The starting design was a nanobody that sat with all three of its CDR loops against a DUF2750 domain-containing protein from Photobacterium.

Target sequence: MTKLTADIQANKDLFVTDTQETRIVWGLCNEEGDWLSVESSEFEESEVMPFWSTEADAKVQCEEEWAEFTPTEVPLDVFLEDWMITLSEDEVLVGLNWNSSLEGTETEATNVAKLYL

Starting nanobody sequence: EVQLLESGGGLVQPGGSLRLSCAASGFSFGYFAMSWVRQAPGKGPEWVSGINFNGSKTYYADSVKGRFTISRDNSKNTLYLQMNSLRAEDTAVYYCAKSLFANTRSLRDGYRGQGTLVTVSS

Modelled complex:
């Protein structure tokens, strides 16, 4: 059951509440083990790795050019403690709960952990 | 704290083989890509090979393709580099490094181990 809307801030808030409950974050990974990342729409020459708080909302994205990807879970503690540090060091931005129109939060990885204080 | 410990280097004759290991701890090894980087005396670092998080995709610099094989064992938190048909120009200190992407990426000193020396000499 999909939850995301045009309300970008609500979708961002939902990311935090859902993942605190389930302890799972969803990225998009293909059969070769590569995680999806894309060029930022907000920041020129910046790469963004998007994530979703539910499998269903991540699954919505797996069409057309992204049909090769499958929603793939990452434990919340791995996401916050290992991945956010690595993405920050690689200067890769984080996308949170982008809706079906690919609208949503793009933020620095260092800001993501702060959402869970 | 991230810790990477390379081993398996040594002195070997041209045409010989060595197998390098990298023992990893302090991070969720199975959720990261890994790579080997080497640095010859007086030269800058050179990316050698990369492998994605589950080992299904591997990448090699042209200079080592066909001679080196990268692999990993996620149950042992260990990365390997099998080096065959070694040449004098392979002489370098070899480091392992972690990343989320297996292809060539910017490498940071804080994510490398101490390295292991490989010397190829008659």
């Amino acid at each position: 059951m999909t939850k995301l809307t045009a309300d970008i801030q609500a979708n961002k808030d939902l990311f935090v509440t859902d993942t605190q409950e389930t302890r799972i974050v969803w990225g998009l990974c293909n059969e070769e083990g590569d995680w999806l990342s894309v060029e930022s729409s907000e920041f020129e020459e910046s790469e963004v790795m998007p994530f979703w708080s539910t499998e269903a909302d991540a699954k919505v994205q797996c069409e057309e050019e992204w049909a090769e990807f499958t929603p793939t879970e990452v434990p919340l503690d791995v996401f916050l403690e290992d991945w956010m540090i690595t993405l920050s060091e690689d200067e890769v931005l984080v996308g949170l709960n982008w809706n079906s129109s690919l609208e949503g939060t793009e933020t620095e990885a260092t800001n993501v952990a702060k959402l869970y204080l | 704290e991230v810790q990477l410990l390379e081993s398996g280097g040594g002195l070997v004759q041209p045409g010989g083989s060595l197998r390098l290991s990298c023992a990893a701890s302090g991070f969720s090894f199975g959720y990261f890509a890994m790579s080997w980087v080497r640095q010859a005396p007086g030269k800058g670092p050179e990316w050698v090979s990369g492998i994605n998080f589950n080992g299904s995709k591997t990448y090699y610099a042209d200079s080592v393709k066909g001679r080196f094989t990268i692999s990993r064992d996620n149950s042992k938190n260990t990365l390997y580099l099998q080096m065959n048909s070694l040449r004098a120009e392979d002489t370098a200190v070899y480091y392992c490094a972690k990343s989320l992407f297996a292809n060539t990426r910017s490498l940071r000193d804080g994510y490398r181990g101490q390295g292991t020396l490989v010397t190829v000499s008659s």

All structures and outcomes here were computed, and none was checked by experiment. Numbering is sequential along each chain and follows no antibody scheme.

In CDR1, S28 hydrogen-bonded to target D82, while Y31 and F32 covered a largely helical patch formed by target P75, V78, D82, W83 and T86. In CDR2, N52 bonded to the backbone of target loop residue E32, and F53 lay against target C29, G33 and W35. CDR3 set L100 on target W83, T86 and L87, and F101 on target S37 and M49. Binder K98 and Y111 added hydrogen bonds to target T86 and E89, respectively. Each mutant was made from, and compared with, the best design up to that point, called the parent sequence.

## Mutant 1: S28Y and F101L

With S28Y and F101L, predicted affinity was lower. The serine had hydrogen-bonded to target D82, and the phenylalanine had covered target S37 and M49. The mutant could not be placed reliably. Tyrosine may have been too large for the first site, or leucine too small for the second.

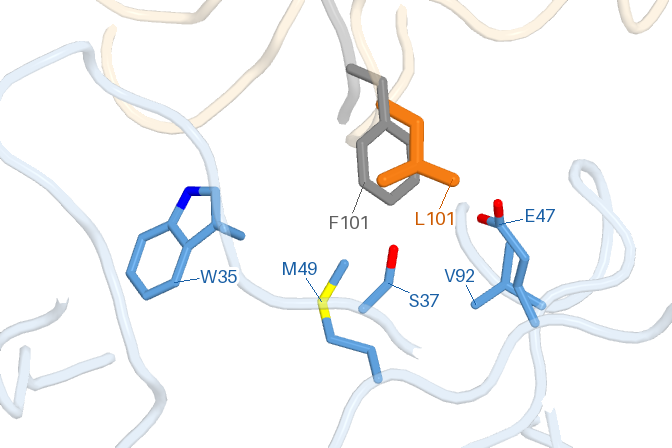
F101L near target S37 and M49, with the old side chain gray, the new one orange and target residues blue. The close-ups each come from a single predicted structure, whose polar contacts are dashed; only those that persist from model to model count as bonds in the text.

## Mutant 2: F53L and L100V

The pair F53L and L100V was predicted to be harmful. Both edits shrank hydrophobic side chains, one beside target W35 and the other on the helix bearing target W83 and L87. No dependable pose emerged, which suggested that at least one site needed reach as well as nonpolar character.

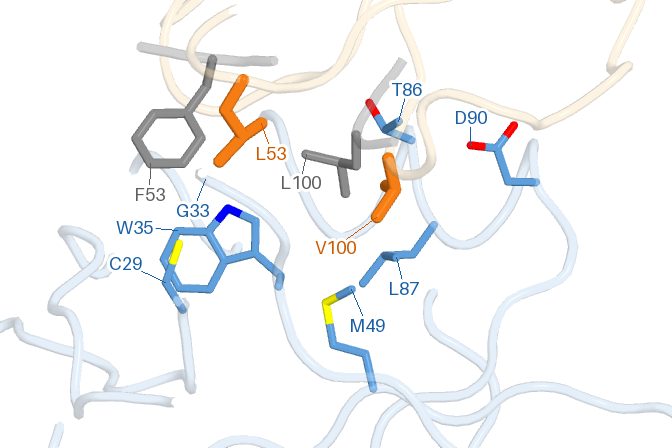
F53L and L100V, with target C29, W35, T86 and L87.

## Mutant 3: N52H

N52H alone lowered predicted affinity. The CDR2 asparagine had bonded to the backbone of target E32, and with histidine the binding mode became uncertain. A rigid, bulkier ring probably fitted poorly so close to the target's main chain.

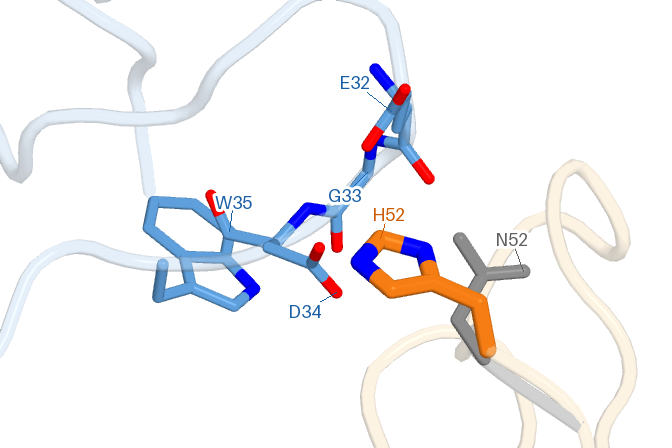
N52H laid onto the earlier design's pose, beside target E32, G33 and D34.

## Mutant 4: N52S and D109S

N52S and D109S together gave higher predicted affinity, and this mutant became the parent sequence. Binder S52 kept the bond to the target E32 backbone and also nestled against G33. In CDR3, D109 had lacked a steady partner, whereas S109 touched and hydrogen-bonded to target D90, although binder Y111 lost its hold on target E89. Removing a negative charge near an acidic helix plausibly helped, but neither edit was tested alone.

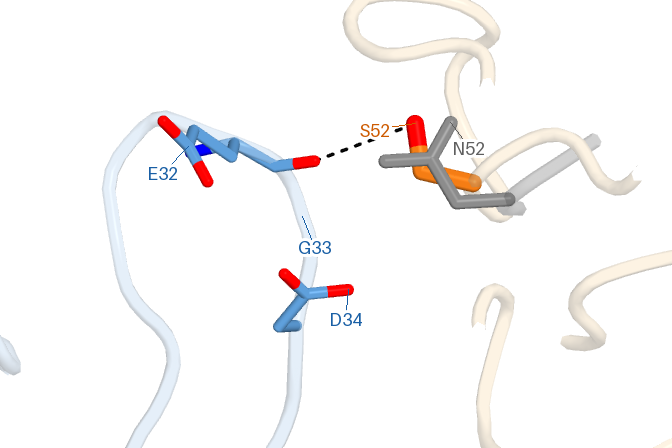
N52S beside target E32, G33 and D34.

## Mutant 5: F32P and S52T

F32P with S52T was predicted to be very harmful. The phenylalanine had rested on target D82, W83 and T86, and the serine on target E32 and G33, but the mutant had no clear placement. Proline may have distorted CDR1, and threonine's extra methyl group may have crowded the target loop.

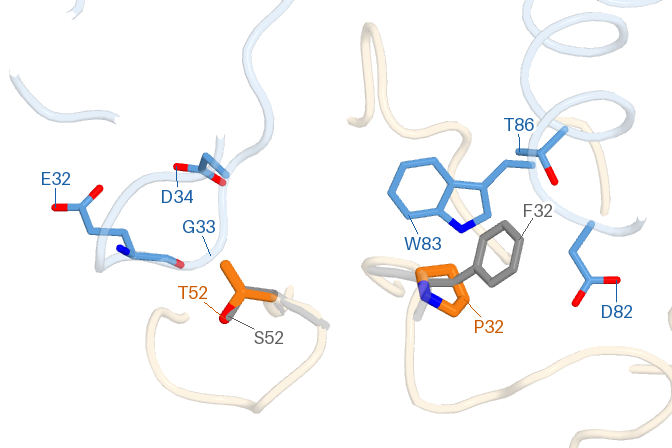
F32P and S52T laid onto the earlier design's pose, with target E32, G33, W83 and T86.

## Mutant 6: Y59K and R105Y

After Y59K and R105Y, predicted affinity was lower. In the parent sequence, Y59 of CDR2 hydrogen-bonded to target D34, and R105 of CDR3 formed a salt bridge with target E47. Neither replacement found a lasting contact, and the bond from binder S109 to target D90 also went. A lysine near acidic residues thus did not guarantee a salt bridge.

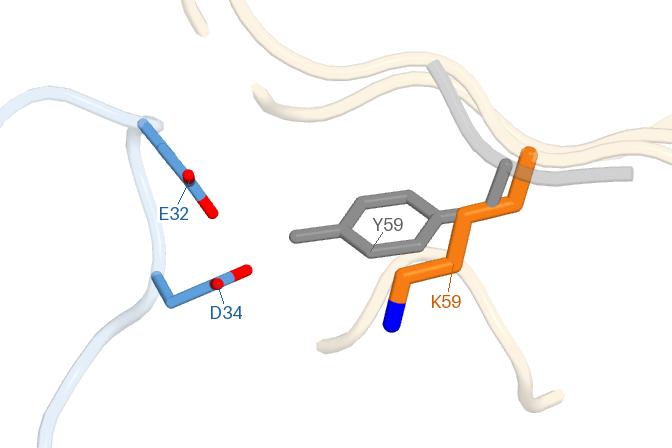
Y59K near target E32 and D34.

## Mutant 7: S28G and F32Y

S28G and F32Y made predicted affinity much lower, and the pose was unresolved. Glycine removed the hydroxyl available to target D82, while tyrosine added one to a ring that had lain against target W83 and T86. Either the lost hydrogen bond or the cost of burying a polar group could have been responsible.

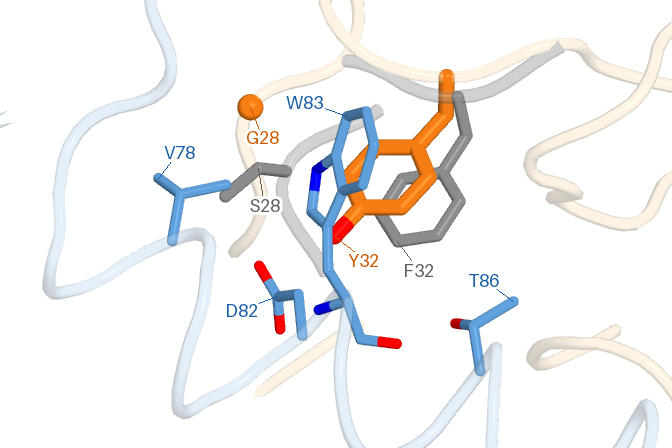
S28G and F32Y, with target V78, D82, W83 and T86.

## Mutant 8: F53M and F101P

Combining F53M and F101P was predicted to be severely harmful. Both rings had touched target W35 in the parent sequence, with binder F101 also covering target S37 and M49. No trustworthy arrangement was found, perhaps because flexible methionine and compact, backbone-constraining proline could not supply those broad faces.

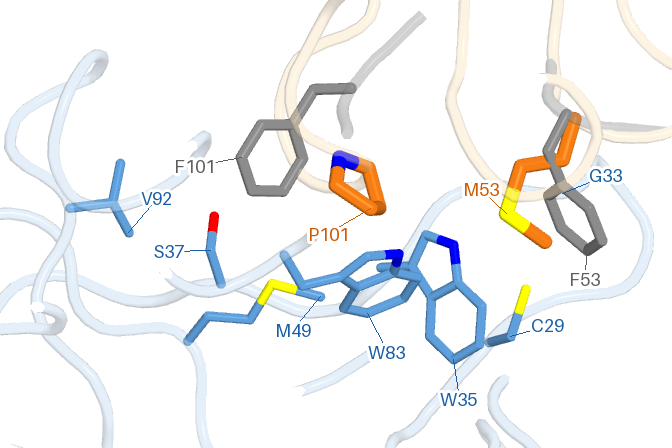
F53M and F101P laid onto the earlier design's pose, around target C29, W35, S37 and M49.

## Mutant 9: Y31W and S52L

For Y31W with S52L, predicted affinity was far lower. Binder Y31 had fitted against target P75, V78 and W83, with a backbone hydrogen bond to the last, and binder S52 had sat close to target G33. Both edits added bulk, so crowding was a reasonable inference, though the complex was too uncertain to show it.

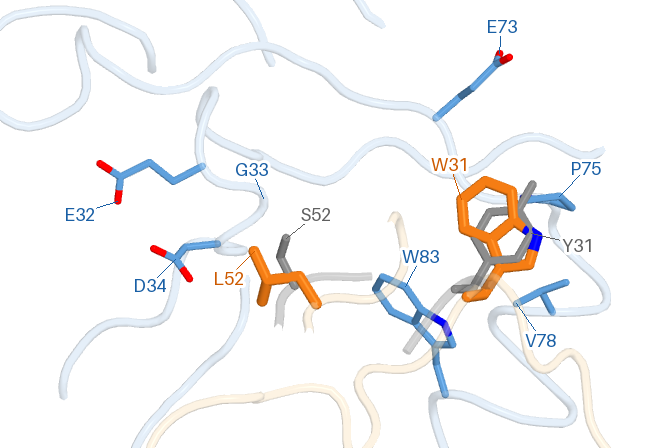
Y31W and S52L, with target E32, G33, P75, V78 and W83.

## Mutant 10: F27V

The CDR1 edit F27V was predicted to be harmful. Both side chains only grazed target D82, and binder S99 even gained a hydrogen bond to target D90. The contacts did not explain this result.

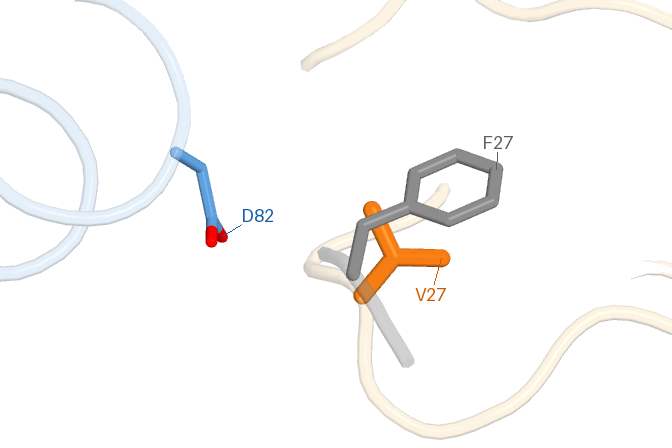
F27V near target D82.

## Mutant 11: S106Y

S106Y in CDR3 led to lower predicted affinity. The serine had rested against target D90, whereas the tyrosine merely brushed target E47, and binder S109 lost its bond to D90. The large ring apparently could not take serine's place beside the helix.

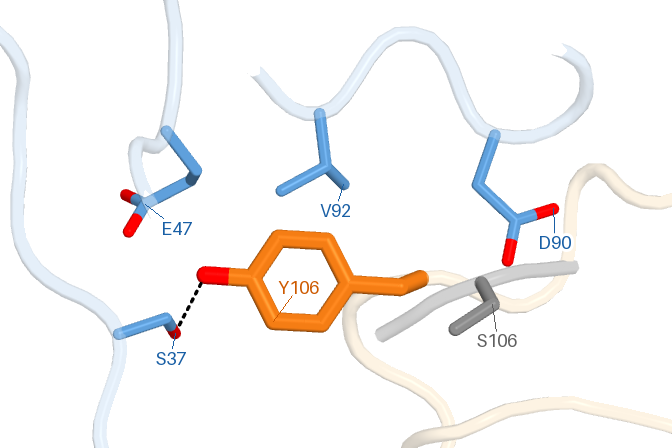
S106Y among target S37, E47, D90 and V92.

## Mutant 12: F53I and L100H

F53I and L100H sharply lowered predicted affinity and left no convincing pose. Binder L100 had lain among target M49, W83 and L87, a nonpolar setting that probably suited histidine poorly. Branched isoleucine may also have failed to replace the flat ring against target G33 and W35.

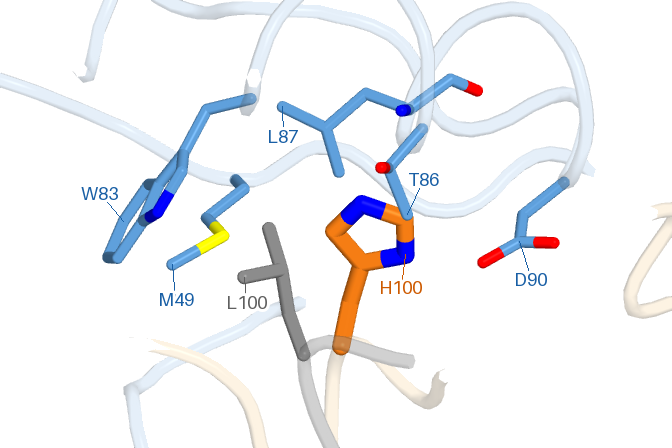
L100H laid onto the earlier design's pose, among target M49, W83 and L87.

## Mutant 13: S28D

On its own, S28D was predicted to be harmful. Aspartate still touched target V78, but it replaced the hydrogen bonds to target D82 with a close approach of like charges. Binder Y31 also lost its contacts with target W83, and binder S109 its bond to target D90. Repulsion seemed to have unsettled the interface beyond the edited site.

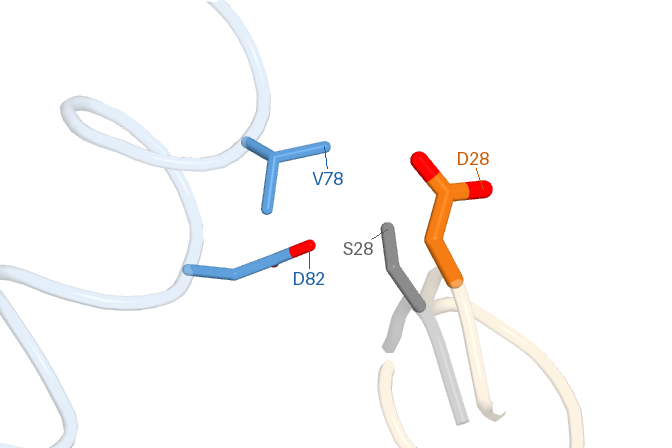
S28D beside target V78 and D82.

## Mutant 14: L100T

With the single edit L100T, predicted affinity was much lower. Leucine had engaged target M49, W83 and L87, and the threonine mutant could not be positioned with any certainty. Here the loss belonged to position 100 alone. As the valine and histidine mutants had hinted, the site appeared to need both length and nonpolar character.

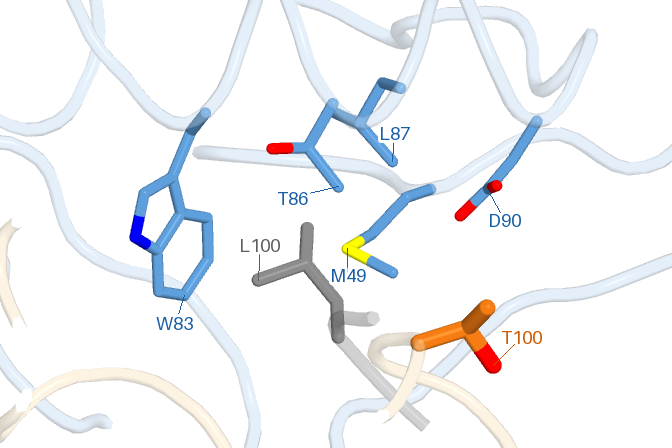
L100T facing target M49, W83, T86 and L87.

## Mutant 15: S56G and K57R

S56G and K57R in CDR2 were predicted to be helpful, and both passed into the parent sequence. Lysine had simply leaned on target E32. Arginine kept that contact and added a main-chain hydrogen bond with E32 and a salt bridge to target D34, while binder S99 gained a bond to target D90. Position 56 hardly met the target before or after, but glycine's flexibility may have let its neighbor settle against the acidic loop. The share owed to each edit remained unknown.

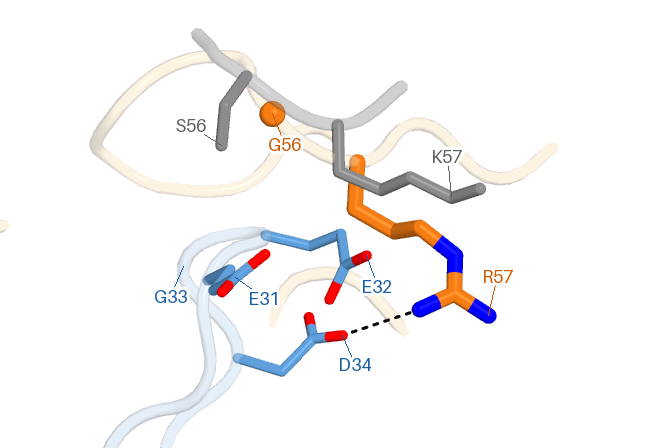
S56G and K57R beside target E31, E32, G33 and D34.

## Mutant 16: Y31Q and G56E

Y31Q and G56E together gave far lower predicted affinity, with no well-defined complex. Glutamine removed the ring that had covered target P75, V78 and W83. Glutamate put a negative charge near target E32, where repulsion could have added to the damage.

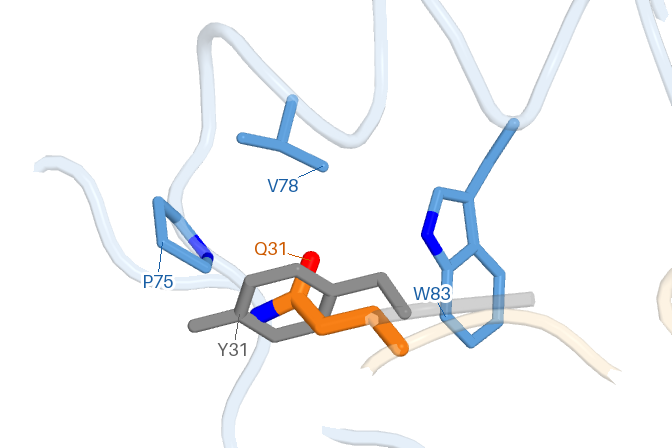
Y31Q near target P75, V78 and W83.

## Mutant 17: F32L

F32L raised predicted affinity and was carried forward. Phenylalanine had touched target D82, W83 and T86, whereas leucine touched only W83, so the contacts alone did not account for the gain. A smaller nonpolar side chain may have sat more comfortably against the helix, without proline's backbone constraint or tyrosine's bulk and hydroxyl.

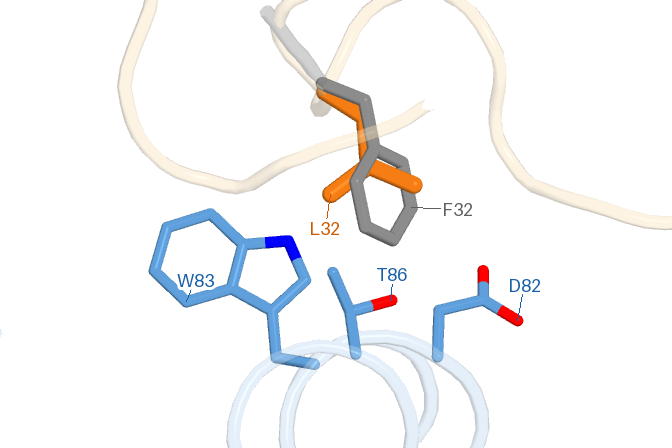
F32L against target D82, W83 and T86.

## Mutant 18: Y31V

Y31V was predicted to be strongly harmful, and the parent sequence was retained. Tyrosine had covered target P75 and V78 and made a backbone hydrogen bond to target W83. Valine yielded no reliable pose, suggesting that a short, branched side chain could not span this patch despite being hydrophobic.

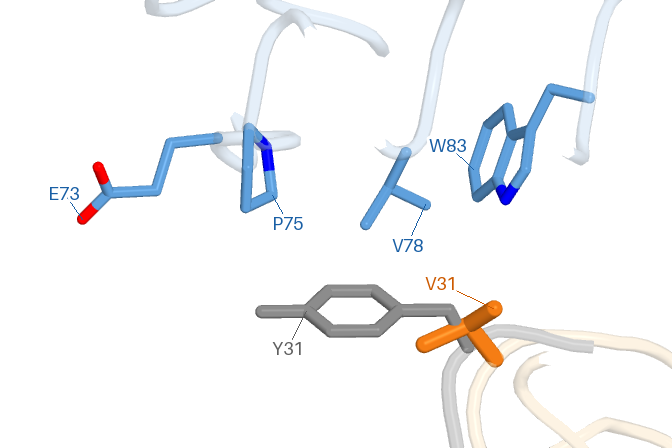
Y31V near target E73, P75, V78 and W83.

## The final design and the target's preferences

The best design was mutant 17, which carried F32L, N52S, S56G, K57R and D109S. Its predicted affinity was far higher than that of the starting design, and its interface was modelled with confidence.

Final sequence: EVQLLESGGGLVQPGGSLRLSCAASGFSFGYLAMSWVRQAPGKGPEWVSGISFNGGRTYYADSVKGRFTISRDNSKNTLYLQMNSLRAEDTAVYYCAKSLFANTRSLRSGYRGQGTLVTVSS

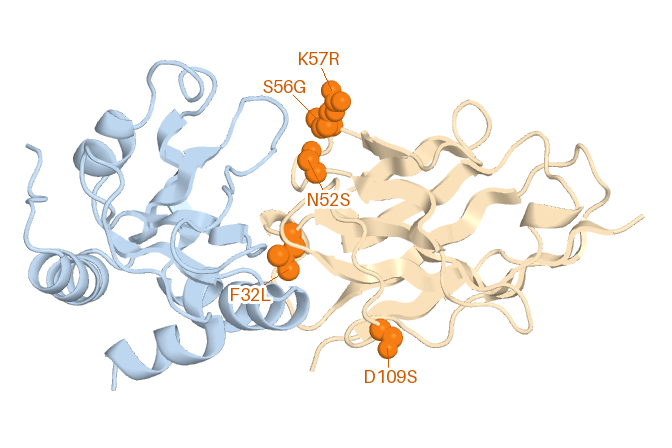
The whole final complex, with the target pale blue, the binder pale orange and side chains that differ from the start as orange spheres.

The predictions favored a hydrophobic center of well-matched shapes. Single edits gave the clearest evidence, supporting binder Y31 over target P75 and V78, binder L32 against target W83, and binder L100 among target M49, W83, T86 and L87. Phenylalanines at binder positions 53 and 101, both touching target W35, also appeared preferable, although they were only changed alongside other residues.

Around this center, the predictions favored small polar or basic side chains facing the target's acidic groups. Binder S28 bonded to target D82, binder S52 to the target E32 backbone, binder Y59 to target D34, and binder S99 and S106 to target D90. Binder R108 formed a salt bridge with target E91, and binder R57 formed one with target E32 in the final model, having earlier paired with D34.

The changes to avoid, by these predictions, were a negative charge beside target D82, a shorter or more polar side chain at binder position 100, loss of the aromatic ring at 27 or 31, and added bulk at 52 or 106.